Biochemist: The target is bacterial S-adenosylmethionine decarboxylase proenzyme: MTKALGKHLIAELWVREPHLLNDLELVRDTLLAASKCGGFTVLDLSSHTFSPHGVTAVVLLSESHMSIHTWPEHGYAAVDIFTCGGSPRKALEEIERRLDVDRMEVRELDRGLLGQAPARPPHSDRDRRVDLSRAV

The starting minibinder is: GMEELKEKAVEVLEEVLRKAREEGSESPEHLEGEKRLEEIIEEVKREEDPEKILKLLREGMRIIDEILPDDKEAVDELLELIKQVHRASQ

Co-folded model of the target and the binder:
């Protein structure tokens, strides 16, 4: 059985009300509420506002992290949720709700697939020497 | 108008406060939340600056998240009011 050490959700968010994406307190509170919905334990939250628009916020979790970067001028936010536990989908659903998301595109990536050994790449120098032994 | 939005906000927050008090929690965080909701309600009634009203509504949502986390409807109502106050102020 192949079990990932963590799951990484990479989400593109398009919101109905772009001004919500420039509201630092709302964005911070959204990540904290999402952490509760996902069953995560918050260790720290750092955030920054940009001029003239934009918020970046990062939550450090016992289960890894969540982050958001907003572009209010485009009505767009980039969200990352990387966790080794809990329910990152429930966390993302809460973010979607609080930011009044119109359209969302999500990719899920398994990280830390330790039960599968990737194919060993050939040593390129040796492979070239083997190929050179063939005359055309 | 803004006065109608403030009246709706007060109604939502008063209902939240009633629900919080009915739980009867003795935890310091819950009791502090009840006290702050009471203050927010009075501040919204007398506040005229839309930006300050928005700050009060966001604080109200934060308190709901802390003391009535299952009351998603109240959070949704405040989010809608935040959007409407923002539109009315532009």
């Amino acid at each position: 059985m192949t079990k990932a050490l963590g799951k990484h959700l990479i989400a593109e968010l398009w919101v109905r009300e772009p001004h919500l994406l420039n509201d630092l307190e709302l964005v911070r509170d959204t990540l904290l509420a999402a952490s509760k919905c996902g069953g995560f334990t918050v260790l720290d939250l750092s955030s920054h506002t940009f001029s003239p628009h934009g918020v970046t916020a990062v939550v450090l979790l016992s289960e890894s992290h969540m982050s958001i970067h907003t572009w209010p001028e485009h009505g767009y936010a980039a969200v990352d949720i990387f966790t080794c536990g809990g329910s990152p989908r429930k966390a993302l659903e809460e973010i979607e709700r609080r930011l009044d998301v119109d359209r969302m595109e999500v990719r899920e990536l398994d990280r830390g697939l330790l039960g599968q050994a990737p194919a060993r790449p050939p040593h390129s120098d040796r492979d070239r020497r083997v190929d050179l032994s063939r005359a055309v | 108008g803004m006065e109608e939005l403030k009246e709706k906000a007060v109604e939502v927050l008063e209902e939240v406060l009633r629900k919080a008090r009915e739980e009867g929690s003795e935890s310091p965080e819950h009791l502090e939340g009840e006290k702050r909701l009471e203050e927010i309600i009075e501040e919204v009634k007398r506040e005229e600056d839309p930006e300050k009203i928005l700050k009060l509504l966001r604080e109200g949502m934060r308190i709901i998240d802390e003391i009535l986390p299952d009351d998603k409807e109240a959070v949704d109502e405040l989010l809608e009011l935040i959007k409407q106050v923002h539109r009315a102020s532009q």

All structures and binding outcomes here are predictions from modelled complexes, not measurements.

In the first trial, do you estimate that Asp65Met/Leu79Glu in the binder strengthens, weakens or preserves binding?

Structural biologist: Weakens it greatly, by this estimate. In the starting design, our baseline, Asp65 on helix 3 makes a salt bridge with target Arg98 and a backbone hydrogen bond with target Lys36. Leu79, on binder helix 4, rests against that same arginine. The variant cannot be placed reliably, and neither replacement can be blamed alone.

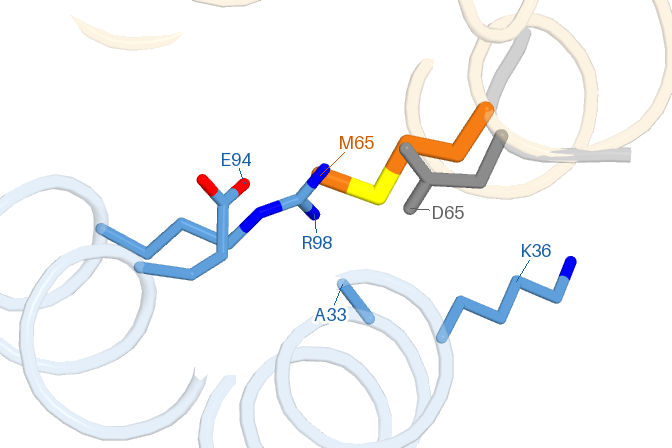
Asp65Met is overlaid on the earlier pose near target Lys36 and Arg98, with the old side chain gray, the new one orange and target residues blue. Only one of the repeated predictions is pictured each time, with dashes for its possible hydrogen bonds; some don't hold up in repeat predictions, and the text doesn't count them.

Biochemist: Is Asp65Trp better, worse or the same as the baseline?

Structural biologist: Far worse, as predicted, with no dependable binding arrangement. Tryptophan is bulky and uncharged, so it probably suits target Arg98 poorly compared with a small carboxylate.

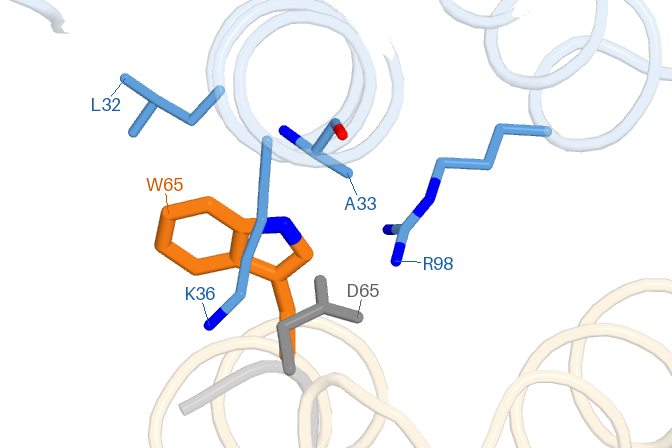
Asp65Trp is shown with target Leu32, Ala33, Lys36 and Arg98.

Biochemist: Will Arg62Tyr let the binder engage the target more strongly?

Structural biologist: No, much less strongly in the model. Arg62, on binder helix 3, forms salt bridges with target Glu25 and Asp29. The variant's placement is uncertain, but neutral tyrosine presumably leaves these acids without a partner.

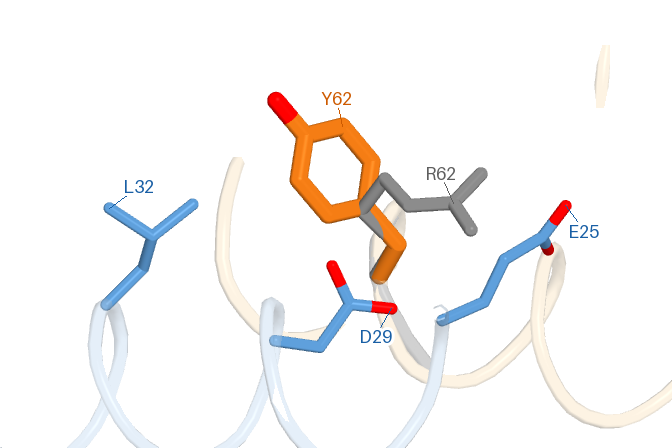
Arg62Tyr is overlaid on the earlier pose beside target Glu25, Asp29 and Leu32.

Biochemist: Is Ile64Thr predicted to bind more strongly?

Structural biologist: No, it appears comparable, so the baseline stays. Neither side chain at this helix 3 position keeps contact with the target, which may explain why a smaller, polar one is tolerated.

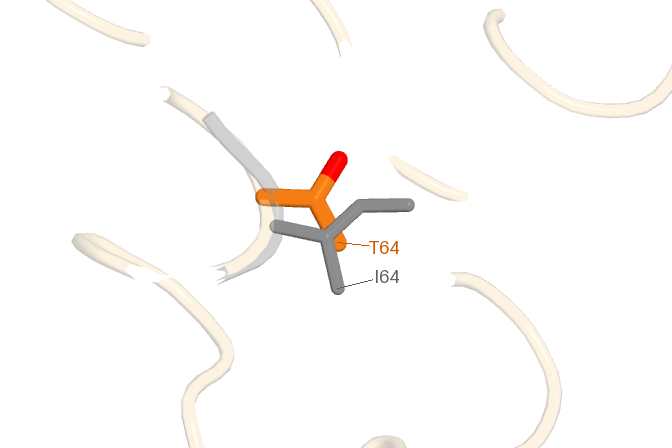
Ile64Thr is shown with no target residue close enough to draw.

Biochemist: Could Asp65Glu weaken the interaction?

Structural biologist: Yes, it is predicted to. Glutamate keeps the salt bridge to target Arg98, but the backbone hydrogen bond with target Lys36 disappears, as does binder Lys72's salt bridge to target Glu94. The extra methylene seems to disturb the fit even with the charge preserved.

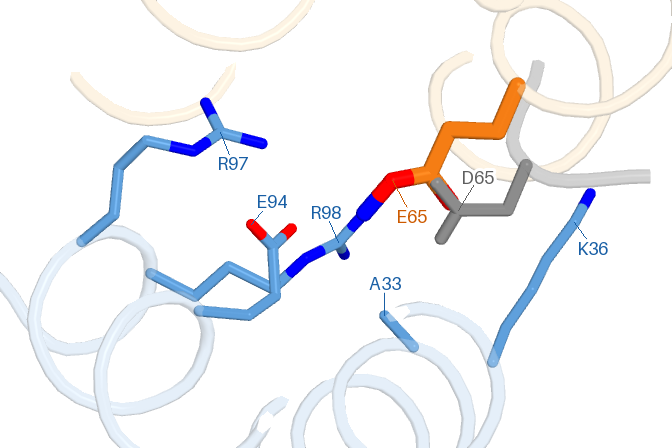
Asp65Glu is shown with target Lys36, Glu94 and Arg98.

Biochemist: What is your best estimate for Lys72Glu/His86Asn: stronger, weaker or preserved binding?

Structural biologist: Weaker, by this estimate. On binder helix 4, Lys72 pairs with target Glu94, though near the like-charged target Arg97, and His86 leans on target His19. The variant has no trustworthy pose. Either facing one acid with another or losing the ring could be responsible.

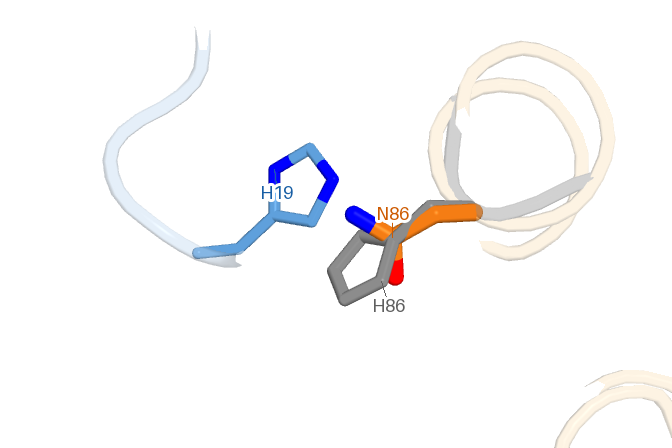
His86Asn is overlaid on the earlier pose beside target His19.

Biochemist: Is Arg58Met/Leu79Ala better, worse or the same as the baseline?

Structural biologist: Much worse, by prediction. Binder Arg58, on helix 3, lies against target Asp23 and Leu26 and forms a salt bridge with the aspartate. Methionine removes that charge, while alanine shortens the side chain that reached target Arg98. Either loss could matter, and the new contacts are unresolved.

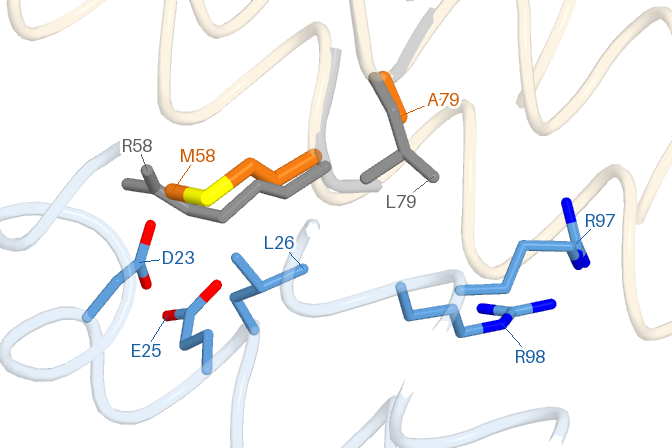
Arg58Met/Leu79Ala is overlaid on the earlier pose near target Asp23, Leu26 and Arg98.

Biochemist: Will His86Tyr let the binder engage more strongly?

Structural biologist: Yes, far more strongly in the model, and it becomes the baseline. Histidine meets only target His19. Tyrosine lies against target His19, Leu20 and Asp23 and hydrogen bonds to Asp23, while binder Gln90 gains a hydrogen bond to His19. The longer, hydroxyl-tipped ring appears to suit this partly nonpolar, partly polar patch.

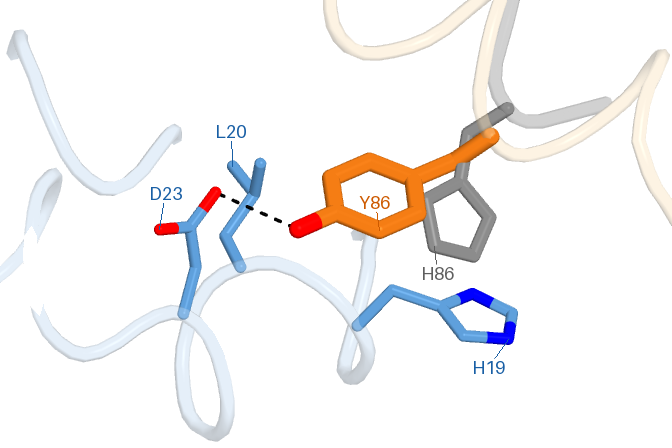
His86Tyr is shown with target His19, Leu20 and Asp23.

Biochemist: Is Met61Ile/Lys72Arg predicted to bind more strongly?

Structural biologist: Yes, it appears to, and both replacements join the baseline. Binder position 61, on helix 3, trades a glancing contact with target Leu26 for one with target Arg98. Binder Arg72, like the lysine, pairs with target Glu94 and rests against target Arg97 despite their like charges. Such similar contacts don't explain the gain or show which replacement supplies it.

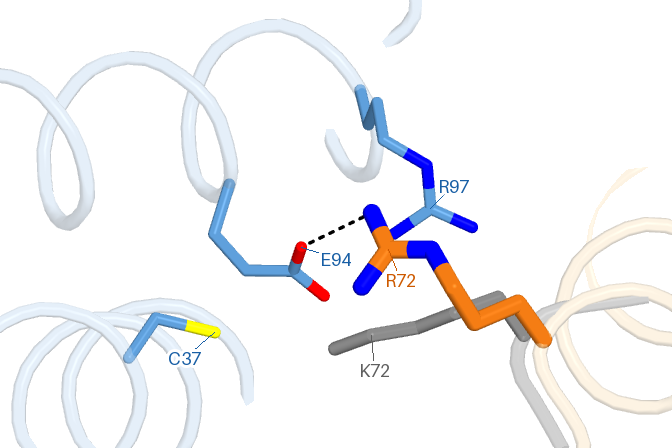
Lys72Arg is shown with target Cys37, Glu94 and Arg97.

Biochemist: Could Leu79Ile weaken the interaction?

Structural biologist: Unlikely; it is predicted to strengthen it, and is carried forward. Leucine sits against target Arg98, whereas isoleucine lightly brushes target Leu20, Leu26 and Arg98. Branching nearer the backbone may fit this partly hydrophobic surface better, though such faint contacts are thin evidence.

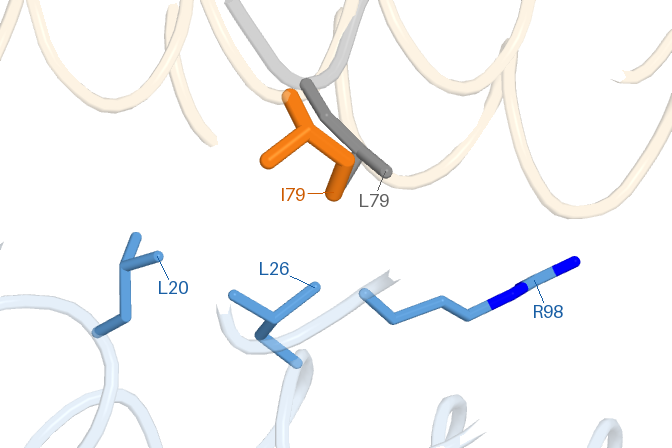
Leu79Ile is shown with target Leu20, Leu26 and Arg98.

Biochemist: Do you estimate that Arg62Glu strengthens, weakens or preserves binding?

Structural biologist: Weakens it sharply, by this estimate. The baseline's Arg62 lies against target Asp29 in a salt bridge. The variant finds no convincing placement, plausibly because glutamate is repelled by that acidic stretch.

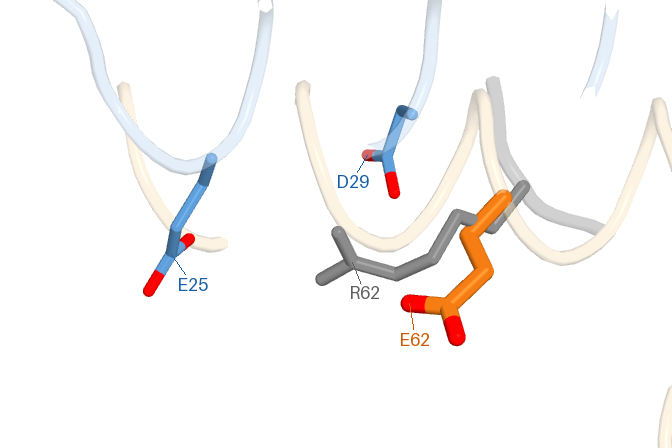
Arg62Glu is shown with target Glu25 and Asp29.

Biochemist: Is Tyr86His better, worse or the same as the baseline?

Structural biologist: Far worse, as computed. Histidine retains contact with target His19 but loses target Leu20 and Asp23, including the hydrogen bond. This reversal supports the idea that tyrosine's reach matters, even with the later replacements present.

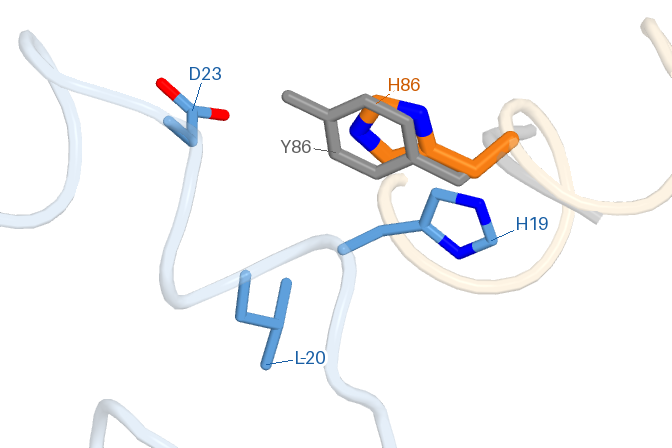
Tyr86His is shown with target His19, Leu20 and Asp23.

Biochemist: Will Arg58Asn let the binder engage more strongly?

Structural biologist: No, far less strongly, by prediction. The baseline's Arg58 stretches along target Asp23, Glu25 and Leu26, pairing with Asp23. The variant's pose is uncertain, but asparagine probably lacks both the length and the charge to substitute.

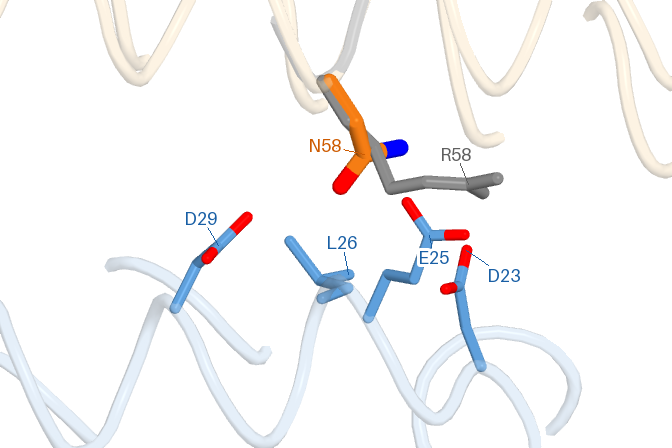
Arg58Asn is overlaid on the earlier pose near target Asp23, Glu25 and Leu26.

Biochemist: Is Ile61Lys predicted to bind more strongly?

Structural biologist: No, it appears to bind much more weakly, with no reliable arrangement. Binder Ile61 only grazes target Arg98, so lost contact explains little. Lysine might repel that arginine or bring a charge into a nonpolar spot.

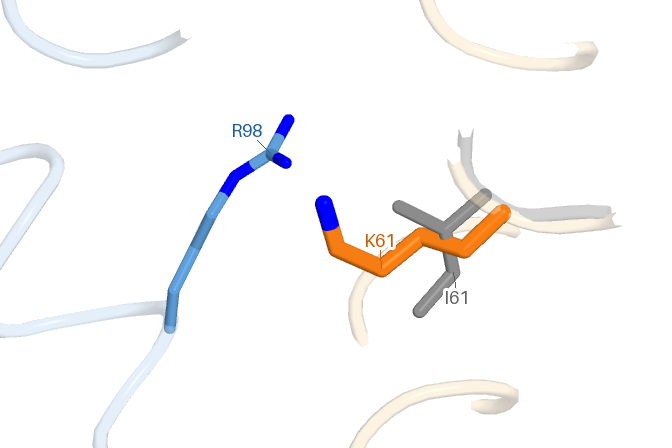
Ile61Lys is overlaid on the earlier pose beside target Arg98.

Biochemist: Could Asp76Leu/Gln90Arg weaken the interaction?

Structural biologist: Yes, the predicted loss is large. On binder helix 4, Asp76's salt bridge with target Arg97 gives way to simple packing. At the binder's C-terminus, arginine still touches target His19 but lacks glutamine's hydrogen bond. Binder Ile79 settles more closely against target Arg98, evidently without compensating. The lost polar contacts may be the cause, but this trial cannot separate them.

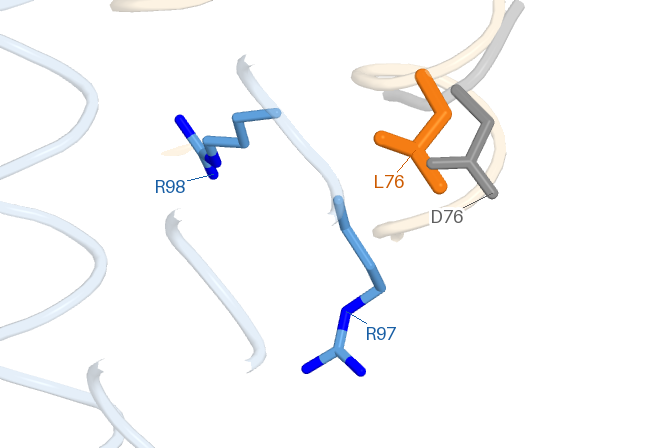
Asp76Leu is shown with target Arg97 and Arg98.

Biochemist: What is your estimate for Asp65Leu/Ile79Trp: stronger, weaker or preserved binding?

Structural biologist: Much weaker, by this estimate, and the complex is poorly defined. Leucine cannot replace aspartate's salt bridge to target Arg98, and tryptophan may crowd the space by target Leu20, Leu26 and Arg98. Other replacements of binder Asp65 hurt by themselves, so tryptophan's share is unknown.

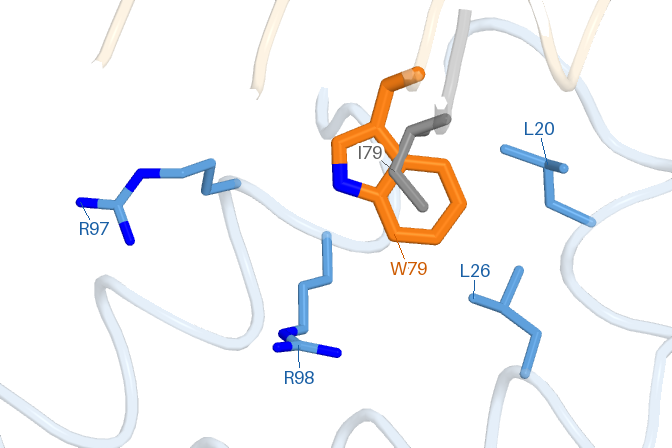
Ile79Trp is shown with target Leu20, Leu26, Arg97 and Arg98.

Biochemist: Is Arg62Leu better, worse or the same as the baseline?

Structural biologist: Much worse in the model, with no settled pose. Leucine offers packing but no salt bridge to target Asp29. Aromatic, acidic and aliphatic replacements all fare badly here, suggesting a need for arginine's positive charge and reach.

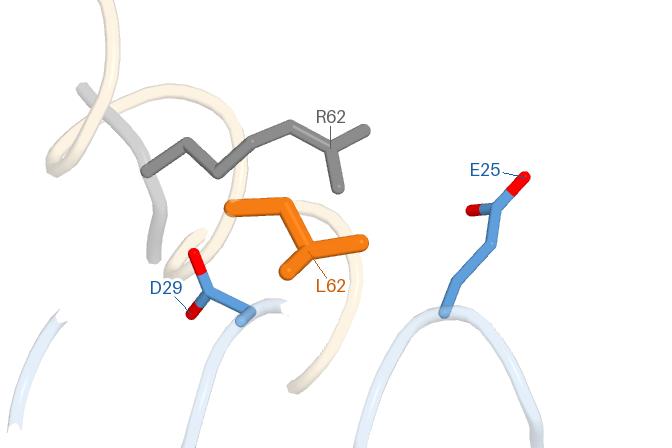
Arg62Leu is shown with target Glu25 and Asp29.

Biochemist: Will Asp76Gly let the binder engage more strongly?

Structural biologist: No, about as strongly, by prediction, so the baseline keeps Asp76. Glycine gives up the salt bridge to target Arg97 and makes no lasting contact, so that bridge seems dispensable. The setback with Asp76Leu/Gln90Arg therefore more likely reflects leucine itself, the change at position 90, or both.

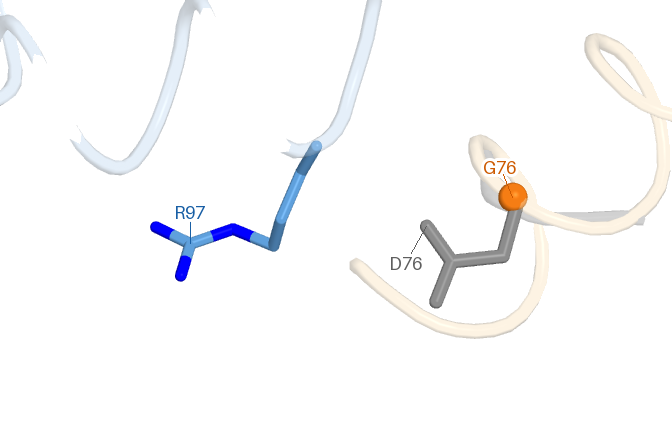
Asp76Gly is shown with target Arg97.

Biochemist: Is Arg58Gln/Gln90Thr predicted to bind more strongly?

Structural biologist: No, it appears far weaker and cannot be positioned with confidence. Glutamine lacks arginine's charge for pairing with target Asp23, and threonine may be too short to hydrogen bond with target His19. Their separate effects are unknown.

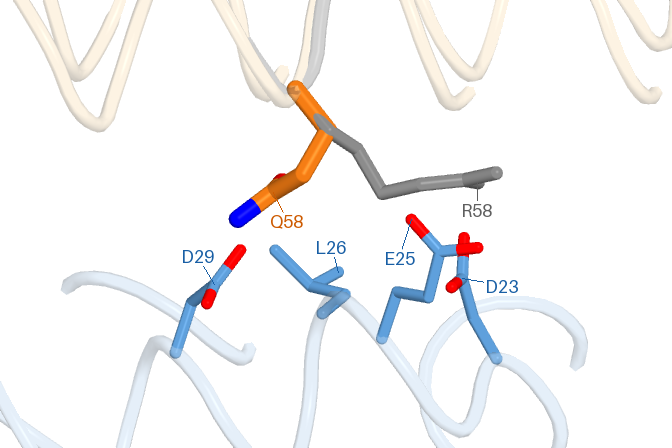
Arg58Gln is overlaid on the earlier pose near target Asp23, Glu25 and Leu26.

Biochemist: Which design is best overall?

Structural biologist: The one carrying Met61Ile/Lys72Arg/Leu79Ile/His86Tyr, which has a confidently modelled interface and is predicted to bind far better than the start: GMEELKEKAVEVLEEVLRKAREEGSESPEHLEGEKRLEEIIEEVKREEDPEKILKLLREGIRIIDEILPDDREAVDELIELIKQVYRASQ

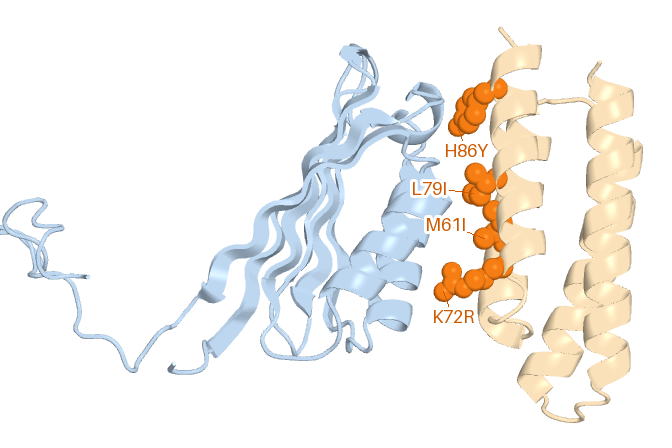
The final complex shows the target in pale blue and the binder in pale orange, with Met61Ile/Lys72Arg/Leu79Ile/His86Tyr as orange spheres.

Biochemist: What does this target want from a binder?

Structural biologist: The predictions favor matched charges along binder helix 3: arginines at 58 and 62 for target Asp23 and Asp29, and a short aspartate at 65 for target Lys36 and Arg98. On helix 4 they favor tyrosine at 86, spanning target His19, Leu20 and Asp23, and isoleucine at 79. Binder Ile61 and Arg72 are supported only as a pair.

Binder Lys83 and Arg87 form salt bridges with target Asp100 and Glu17, respectively, and binder Gln90 hydrogen bonds to target His19, though no trial isolates their worth. Binder positions 64 and 76 tolerate threonine and glycine, respectively, without gain.

The predictions argue against removing the charges at binder positions 58, 62 and 65, lengthening the acid at 65, putting lysine at 61, or returning to the smaller histidine at 86.